Side-chain swaps in a nanobody against a Streptomyces methyltransferase domain protein

The target, a methyltransferase domain protein from Streptomyces: MLFPMSELIGKISTATVRTHYQPHKTAMNRRGPSPAARAVTGHLTGPLDVKSVLDHGCGYGADVAHYRSSGLDTEGFDPHEGFGWPRPRRTDFDLVTSMFVLNVLPDPWQRIQALEDAASFARPGGHVVVVTRSPEEITKAAADGGWTPHHDGFWSSRSKGTFQRGISPDEIVALARRAGLVPAAEAPVLPLPGVCHAVLTRPGT

The starting nanobody, numbered sequentially rather than by an antibody scheme: QVQLVETGGGLVQPGGSLRLSCTASGFIYRFQSTTWYRQAPGKQRELVAVINRTGDYTNYTDSVRGRFTISRDNTKNMVYLQMNSLKPEDTAVYYCNVYLNNSWGQGTQVTVSS

The two are predicted to dock like this:
């Protein structure tokens, strides 16, 4: 049974739509791949016979570089033009990754739209993997950092305009179902302690 | 490449109606959840209406509820905004959006003036 849309997105608010947010400022300029990207190549790409990857919301592109060095036919995309990862013209990737994207989107409607966009790049029968910061970790980070509550999450930096919200595996699946995805049958569980994830399939029909 | 195209704007008197259309040009991708926004000169862009991918969920900002209707025809890859009982404060450029920042079209101007 699907979560009702009203529970996923709450009340529509015009006062907060996008004018104060700079989600791109949450991006980390990593020198190497994220632990999530290593888990994908170590545990997921073999079992799912992945040959092509899109990193959806790739930020500075460290994970894209990792996938390419691993022999995968990889593109990146980030909606922030300053990162230099324009929307690809190609679709039908075997795997689309959404790594810590949903956590930084203050508008719950945009979380669904982000997953819909990610799903649109996967081939029918292909996969989407979503990784998020957990509610427990975000609650602790907010307490430690003195973050101000804001809508269903927190201002992680009010001066930078950045937002953070913890997203559980159940919520990932609920958002994904609204994006037209289903949980992947028999997908490996990624060894990602301290973060949340789900592996999803774009249905073939 | 997905390019959104908004049409149907124009000049109309108060109390009039317009129907806006949003389509994806060069399309191979989608029937995605869609939002109509508007932006008046010197103001922030504001959300007007939302419709989910299948069309069975819609919602509106309070200032347009009861006057505007969002709908979709997925066989034509079209989303519509029917605007009735138009007021001068509805004057704006209207945009549809399927994903932030990289999905903006050029918009369509709606002007409500006597």
């Amino acid at each position: 049974m699907l979560f009702p849309m009203s529970e996923l997105i709450g009340k529509i608010s015009t006062a907060t739509v996008r004018t104060h947010y700079q989600p791109h400022k949450t991006a980390m300029n990593r020198r190497g791949p994220s632990p999530a990207a290593r888990a994908v190549t170590g545990h997921l790409t073999g079992p799912l016979d992945v040959k092509s990857v899109l990193d959806h919301g790739c930020g500075y592109g460290a994970d894209v570089a990792h996938y390419r060095s691993s022999g995968l036919d990889t593109e990146g995309f980030d909606p922030h033009e300053g990162f230099g990862w324009p929307r690809p013209r190609r679709t039908d990737f075997d795997l689309v990754t959404s790594m810590f994207v949903l956590n930084v989107l203050p508008d719950p409607w945009q979380r669904i739209q982000a997953l819909e966009d990610a799903a649109s790049f996967a081939r029918p029968g292909g996969h989407v993997v979503v990784v998020t910061r957990s509610p427990e970790e975000i609650t602790k980070a907010a307490a430690d950092g003195g973050w101000t509550p804001h809508h269903d999450g927190f201002w992680s930096s009010r001066s930078k305009g950045t937002f953070q919200r913890g997203i559980s595996p159940d919520e990932i699946v609920a958002l994904a179902r609204r994006a037209g995805l289903v949980p992947a049958a028999e997908a490996p569980v990624l060894p990602l302690p301290g973060v949340c994830h789900a592996v999803l399939t774009r249905p073939g029909t | 490449q997905v390019q959104l195209v908004e049409t149907g704007g124009g000049l109309v008197q108060p109390g009039g109606s317009l129907r806006l259309s949003c389509t994806a040009s060069g399309f191979i991708y989608r029937f995605q959840s869609t939002t109509w926004y508007r932006q008046a000169p010197g103001k922030q862009r504001e959300l007007v209406a939302v419709i989910n991918r299948t069309g069975d969920y819609t919602n509106y900002t309070d200032s347009v509820r009861g006057r505007f209707t969002i709908s979709r025809d997925n066989t034509k890859n079209m989303v519509y905004l029917q605007m009735n009982s138009l007021k001068p404060e509805d004057t704006a450029v209207y945009y549809c959006n399927v994903y932030l920042n990289n999905s903006w079209g050029q918009g369509t101007q709606v002007t409500v003036s006597s």

Nothing here is measured: the complexes are predicted structures, and each effect on binding is computed from the modelled interface.

What happens when R53K exchanges one positive side chain for another in the nanobody's CDR2? The swap is expected to reduce affinity sharply. Arg53 only grazes the target's Glu116, Arg178, Ala179 and Gly180, yet with lysine the nanobody has no dependable placement. Such light contacts do not explain the loss, though arginine's flat, hydrogen-bonding tip may matter more than its charge. The starting design remains the current lead.

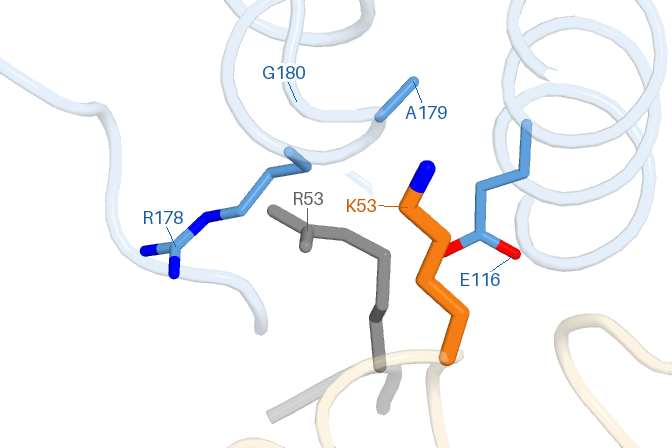
R53K beside target Glu116, Arg178, Ala179 and Gly180, with the old side chain gray, the new one orange and the target's residues blue. Throughout, dashed lines are the polar contacts of just the one model drawn; a bond that most other predictions lack is treated as absent in the text.

How does Y57W, a larger aromatic ring in CDR2, fare? The calculation strongly disfavors it. The nanobody's Tyr57 lies against Met5, Ile9 and Trp109, a hydrophobic patch on the target's helices. Tryptophan suits such a surface chemically, but this variant yields no reliable complex, perhaps because the double ring cannot sit as tyrosine does.

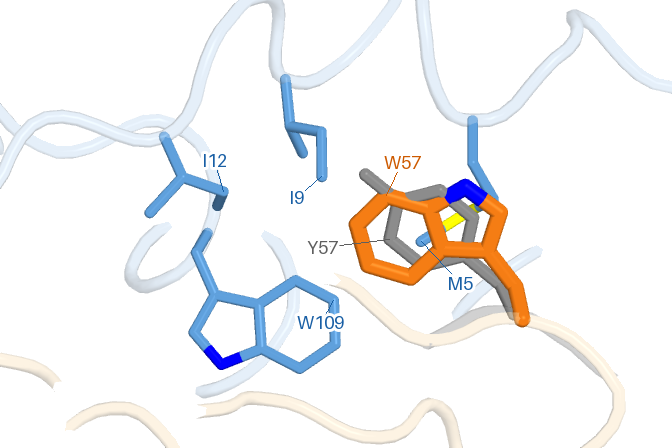
Y57W laid onto the earlier design's pose, with target Met5, Ile9, Ile12 and Trp109.

What does V98I, which adds one carbon in CDR3, do? A large drop in affinity is predicted. The nanobody's Val98 makes only glancing contact with target Gln113, and the isoleucine variant cannot be placed with confidence. That contact offers little explanation; the extra bulk might disturb the base of the loop.

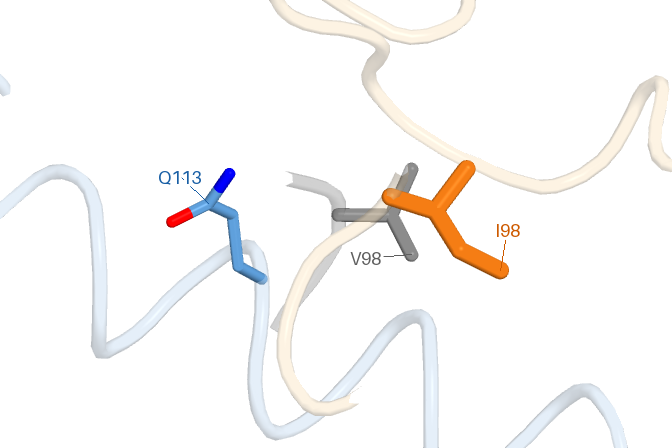
V98I with target Gln113.

And L100T, which puts a smaller, polar residue in CDR3? This variant is heavily disfavored by the calculation. The nanobody's Leu100 just brushes the target's Pro79 and Gln110, but with threonine the binding arrangement becomes uncertain. The contacts leave the cause open. Threonine branches close to the backbone and could alter the loop's shape.

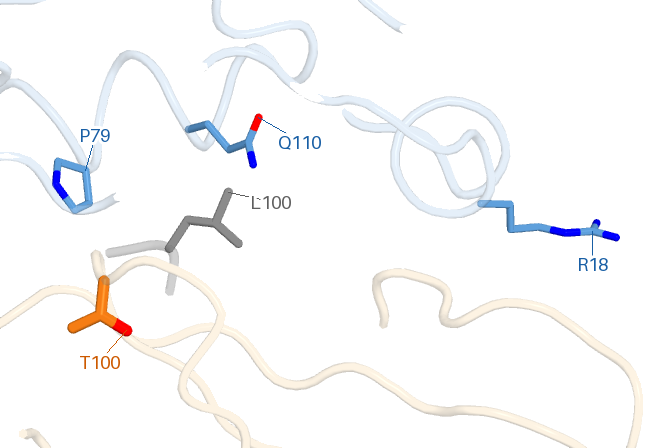
L100T with target Arg18, Pro79 and Gln110.

What comes of removing a hydroxyl from CDR2 with Y57F? Affinity is expected to fall steeply. Phenylalanine keeps the ring with which Tyr57 covers the target's Met5, Ile9 and Trp109, yet no trustworthy pose emerges. No hydrogen bond from the hydroxyl to the target is seen that would account for this. Together with Y57W, the result suggests that the position needs tyrosine's particular shape and polarity.

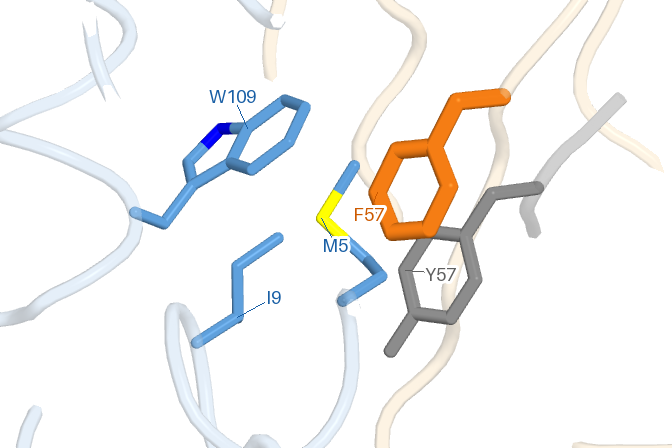
Y57F with target Met5, Ile9 and Trp109.

How does the interface respond to S33R in CDR1? The calculation disfavors the swap by a wide margin. The nanobody's Ser33 rests on target Trp109, hydrogen-bonds to Glu116, and makes backbone hydrogen bonds with Gln113 and Glu116. Arginine could in principle pair with the glutamate, but the variant has no convincing placement. A long side chain probably cannot fit where the chains approach so closely.

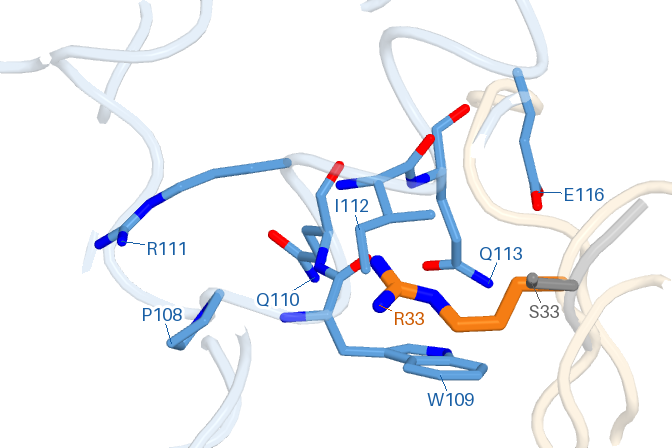
S33R laid onto the earlier design's pose, with target Trp109, Gln113, Glu116 and their neighbors.

What is the effect of V50E, a negative charge in CDR2? It is expected to reduce affinity greatly. The nanobody's Val50 nestles against the target's Ile12 and Trp109, and with glutamate the prediction no longer settles on a complex. A likely reason is that the carboxylate would have to shed water against nonpolar side chains that offer no opposite charge.

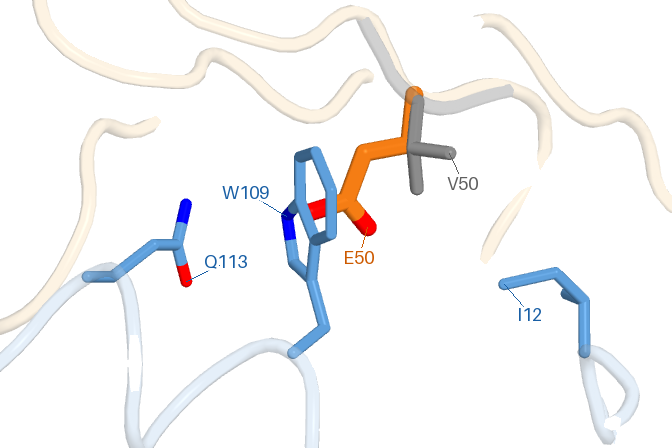
V50E laid onto the earlier design's pose, with target Ile12, Trp109 and Gln113.

Where does T35R, in CDR1, lead? To a variant the calculation strongly disfavors. The nanobody's Thr35 hydrogen-bonds to target Trp109, whereas the arginine version has no well-defined binding mode. Threonine supplies a hydroxyl at short reach, and arginine probably both forfeits that bond and crowds the tryptophan.

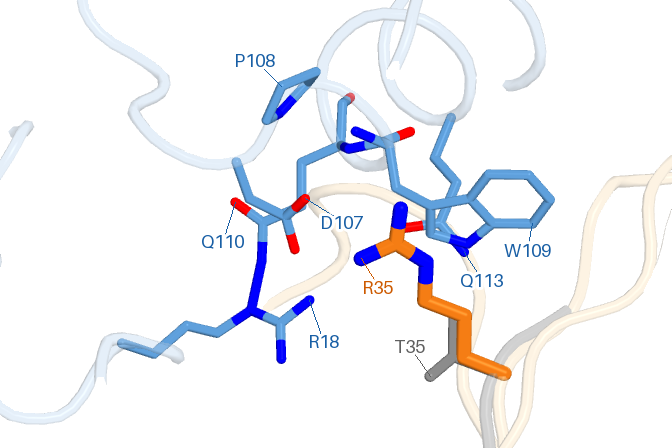
T35R laid onto the earlier design's pose, with target Trp109, Gln110, Gln113 and nearby residues.

What follows when Y99D replaces a CDR3 ring with a short acid? Predicted affinity falls a long way. The nanobody's Tyr99 spans the target's His56, on a strand, and Gln113, Ala114 and Asp117, on a helix. With aspartate, no credible pose is found. It presumably covers too little of this surface, and its charge may be repelled by Asp117.

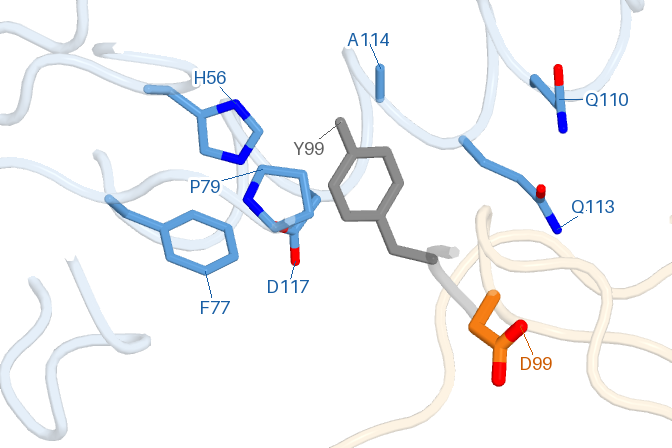
Y99D with target His56, Gln113, Ala114, Asp117 and surrounding residues.

What about Y99H, which puts a different ring at that position? It too is strongly disfavored by the calculation. Tyrosine's packing on the target's His56, Gln113, Ala114 and Asp117 gives way to an unreliable complex. Histidine is aromatic and usually uncharged, so repulsion cannot be the whole story here. Both replacements lack tyrosine's reach and broad face, which may be what counts.

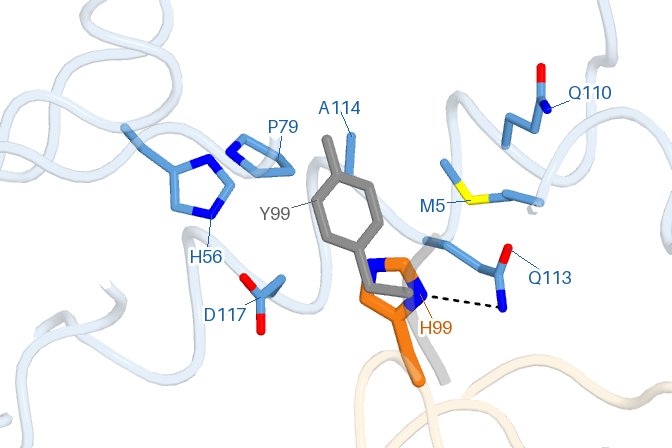
Y99H with target His56, Pro79, Gln113, Ala114, Asp117 and others nearby.

How does N52S, a shorter polar side chain in CDR2, compare? The swap is expected to enhance affinity. The nanobody's Asn52 presses on target Trp109, while Ser52 only skims Trp109 and Met5. The gains come elsewhere: the nanobody's Asp56 forms a salt bridge with target Arg178, its Arg53 hydrogen-bonds to the backbone of that same arginine, and its Ile28 meets target Ser120. The smaller residue may let CDR2 settle into a better position. This variant becomes the current lead.

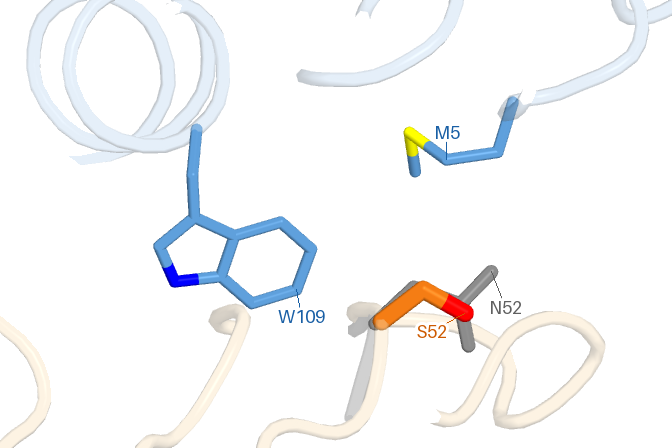
N52S with target Met5 and Trp109.

With Ser52 in place, what does Q32H in CDR1 do? Expected affinity is essentially unchanged. In the current lead, Gln32 lightly touches the target's Glu116, Asp117 and Ser120. His32 sits against Asp117 and hydrogen-bonds to it, a natural pairing for histidine, but the nanobody's Ile28 loses its contact with target Ser120. The gain and the loss may cancel, and the swap is not carried forward.

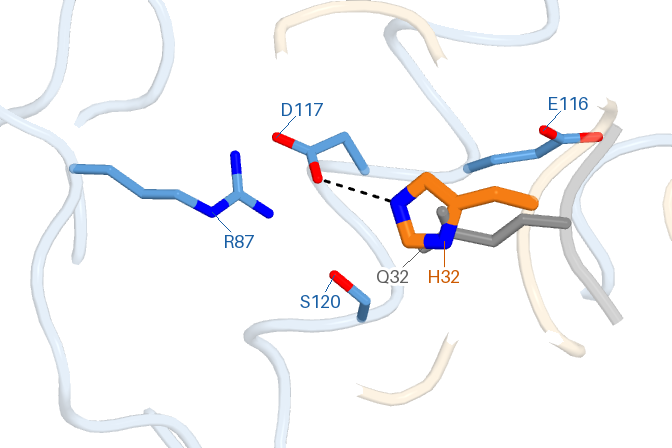
Q32H with target Arg87, Glu116, Asp117 and Ser120.

What happens with F31L, which trades an aromatic side chain for an aliphatic one in CDR1? The calculation favors it. Neither Phe31 nor Leu31 stays in contact with the target, and the nanobody's Ile28 comes away from target Ser120, so the contacts do not explain the improvement. An indirect effect on the shape of CDR1 is possible. The variant, carrying both N52S and F31L, is now the current lead.

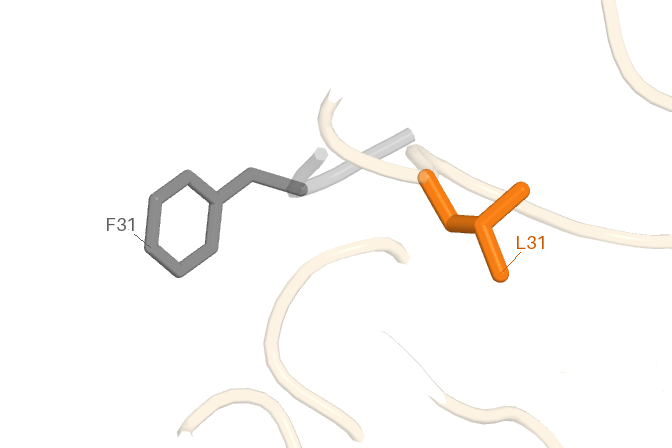
F31L with the old binder laid onto the new pose, and no target residue close enough to be drawn.

How does R53S in CDR2 play out on this background? A severe reduction in affinity is expected. In the current lead, Arg53 lies along target Glu116 and hydrogen-bonds to the backbone of target Arg178. Serine is probably too short for either role, and the variant's position on the target is uncertain. Since lysine also fared badly in the starting design, the site seems to need arginine's length and its guanidinium group together.

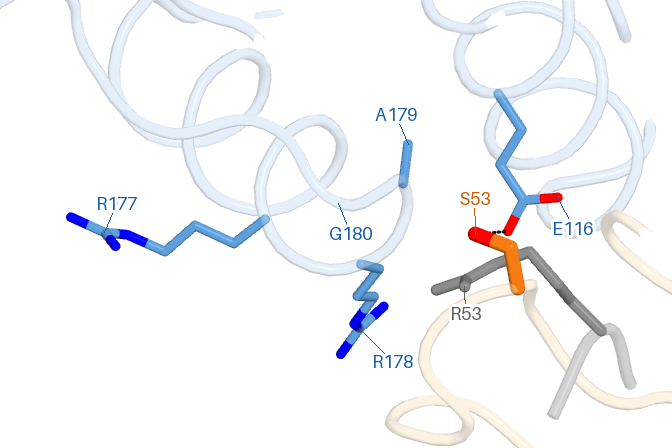
R53S with target Glu116, Arg177, Arg178, Ala179 and Gly180.

What does Y99L, a nonpolar replacement in CDR3, bring? The calculation disfavors it strongly. In the current lead, Tyr99 contacts the target's His56, Pro79, Gln113, Ala114 and Asp117, and Leu99 keeps only Asp117. The nanobody's Leu100 picks up packing with the target's Leu105 and Gln110, but apparently this does not compensate. As with aspartate and histidine, a smaller side chain seems unable to fill tyrosine's place.

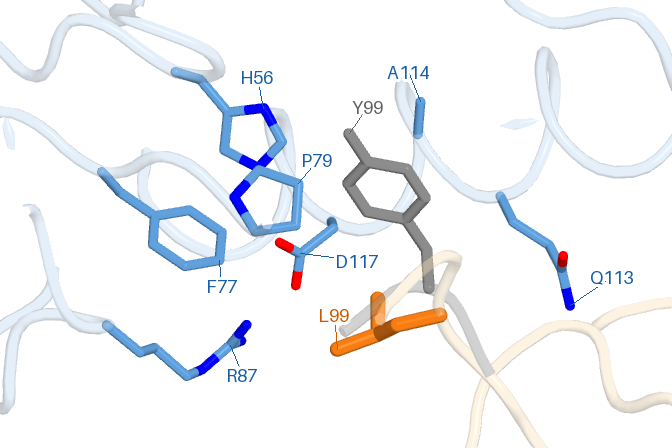
Y99L with target His56, Pro79, Gln113, Ala114, Asp117 and neighboring residues.

The best design overall carries N52S and F31L. Its interface is predicted with confidence, and the calculation favors it over the start by a large margin.

Its sequence: QVQLVETGGGLVQPGGSLRLSCTASGFIYRLQSTTWYRQAPGKQRELVAVISRTGDYTNYTDSVRGRFTISRDNTKNMVYLQMNSLKPEDTAVYYCNVYLNNSWGQGTQVTVSS

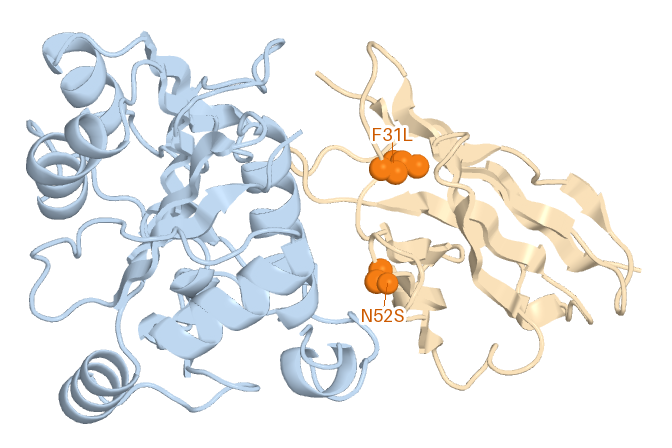
The whole final complex, with the target pale blue, the nanobody pale orange and the side chains changed from the start as orange spheres.

So what does this target want from a binder? The predictions favor close, mostly nonpolar cover for its Met5, Ile9, Ile12 and Trp109. The nanobody supplies this with Tyr57 and Val50, helped by Leu47 and Asn59 against Ile12. They also favor small hydroxyl-bearing residues beside the helix holding the target's Trp109, Gln113 and Glu116, where the nanobody's Ser33 and Thr35 form hydrogen bonds. Serine is preferred to asparagine at nanobody position 52, and leucine to phenylalanine at 31, both perhaps for indirect reasons.

The calculation prefers tyrosine at nanobody position 99, reaching from the target's His56 and Pro79 to Asp117, and arginine at 53, linking the target's Glu116 with the backbone of Arg178. The nanobody's Asp56 pairs with Arg178, and its Val2, Tyr29 and Leu100 lie against target Arg87, although no variant isolates the value of those contacts.

In the nanobody, the predictions argue against long charged side chains at 33 and 35, an acid at 50 and smaller residues at 99. They also disfavor seemingly mild swaps at 53, 57, 98 and 100, so neither chemical similarity nor a light contact should be taken to mean that a position is free to change.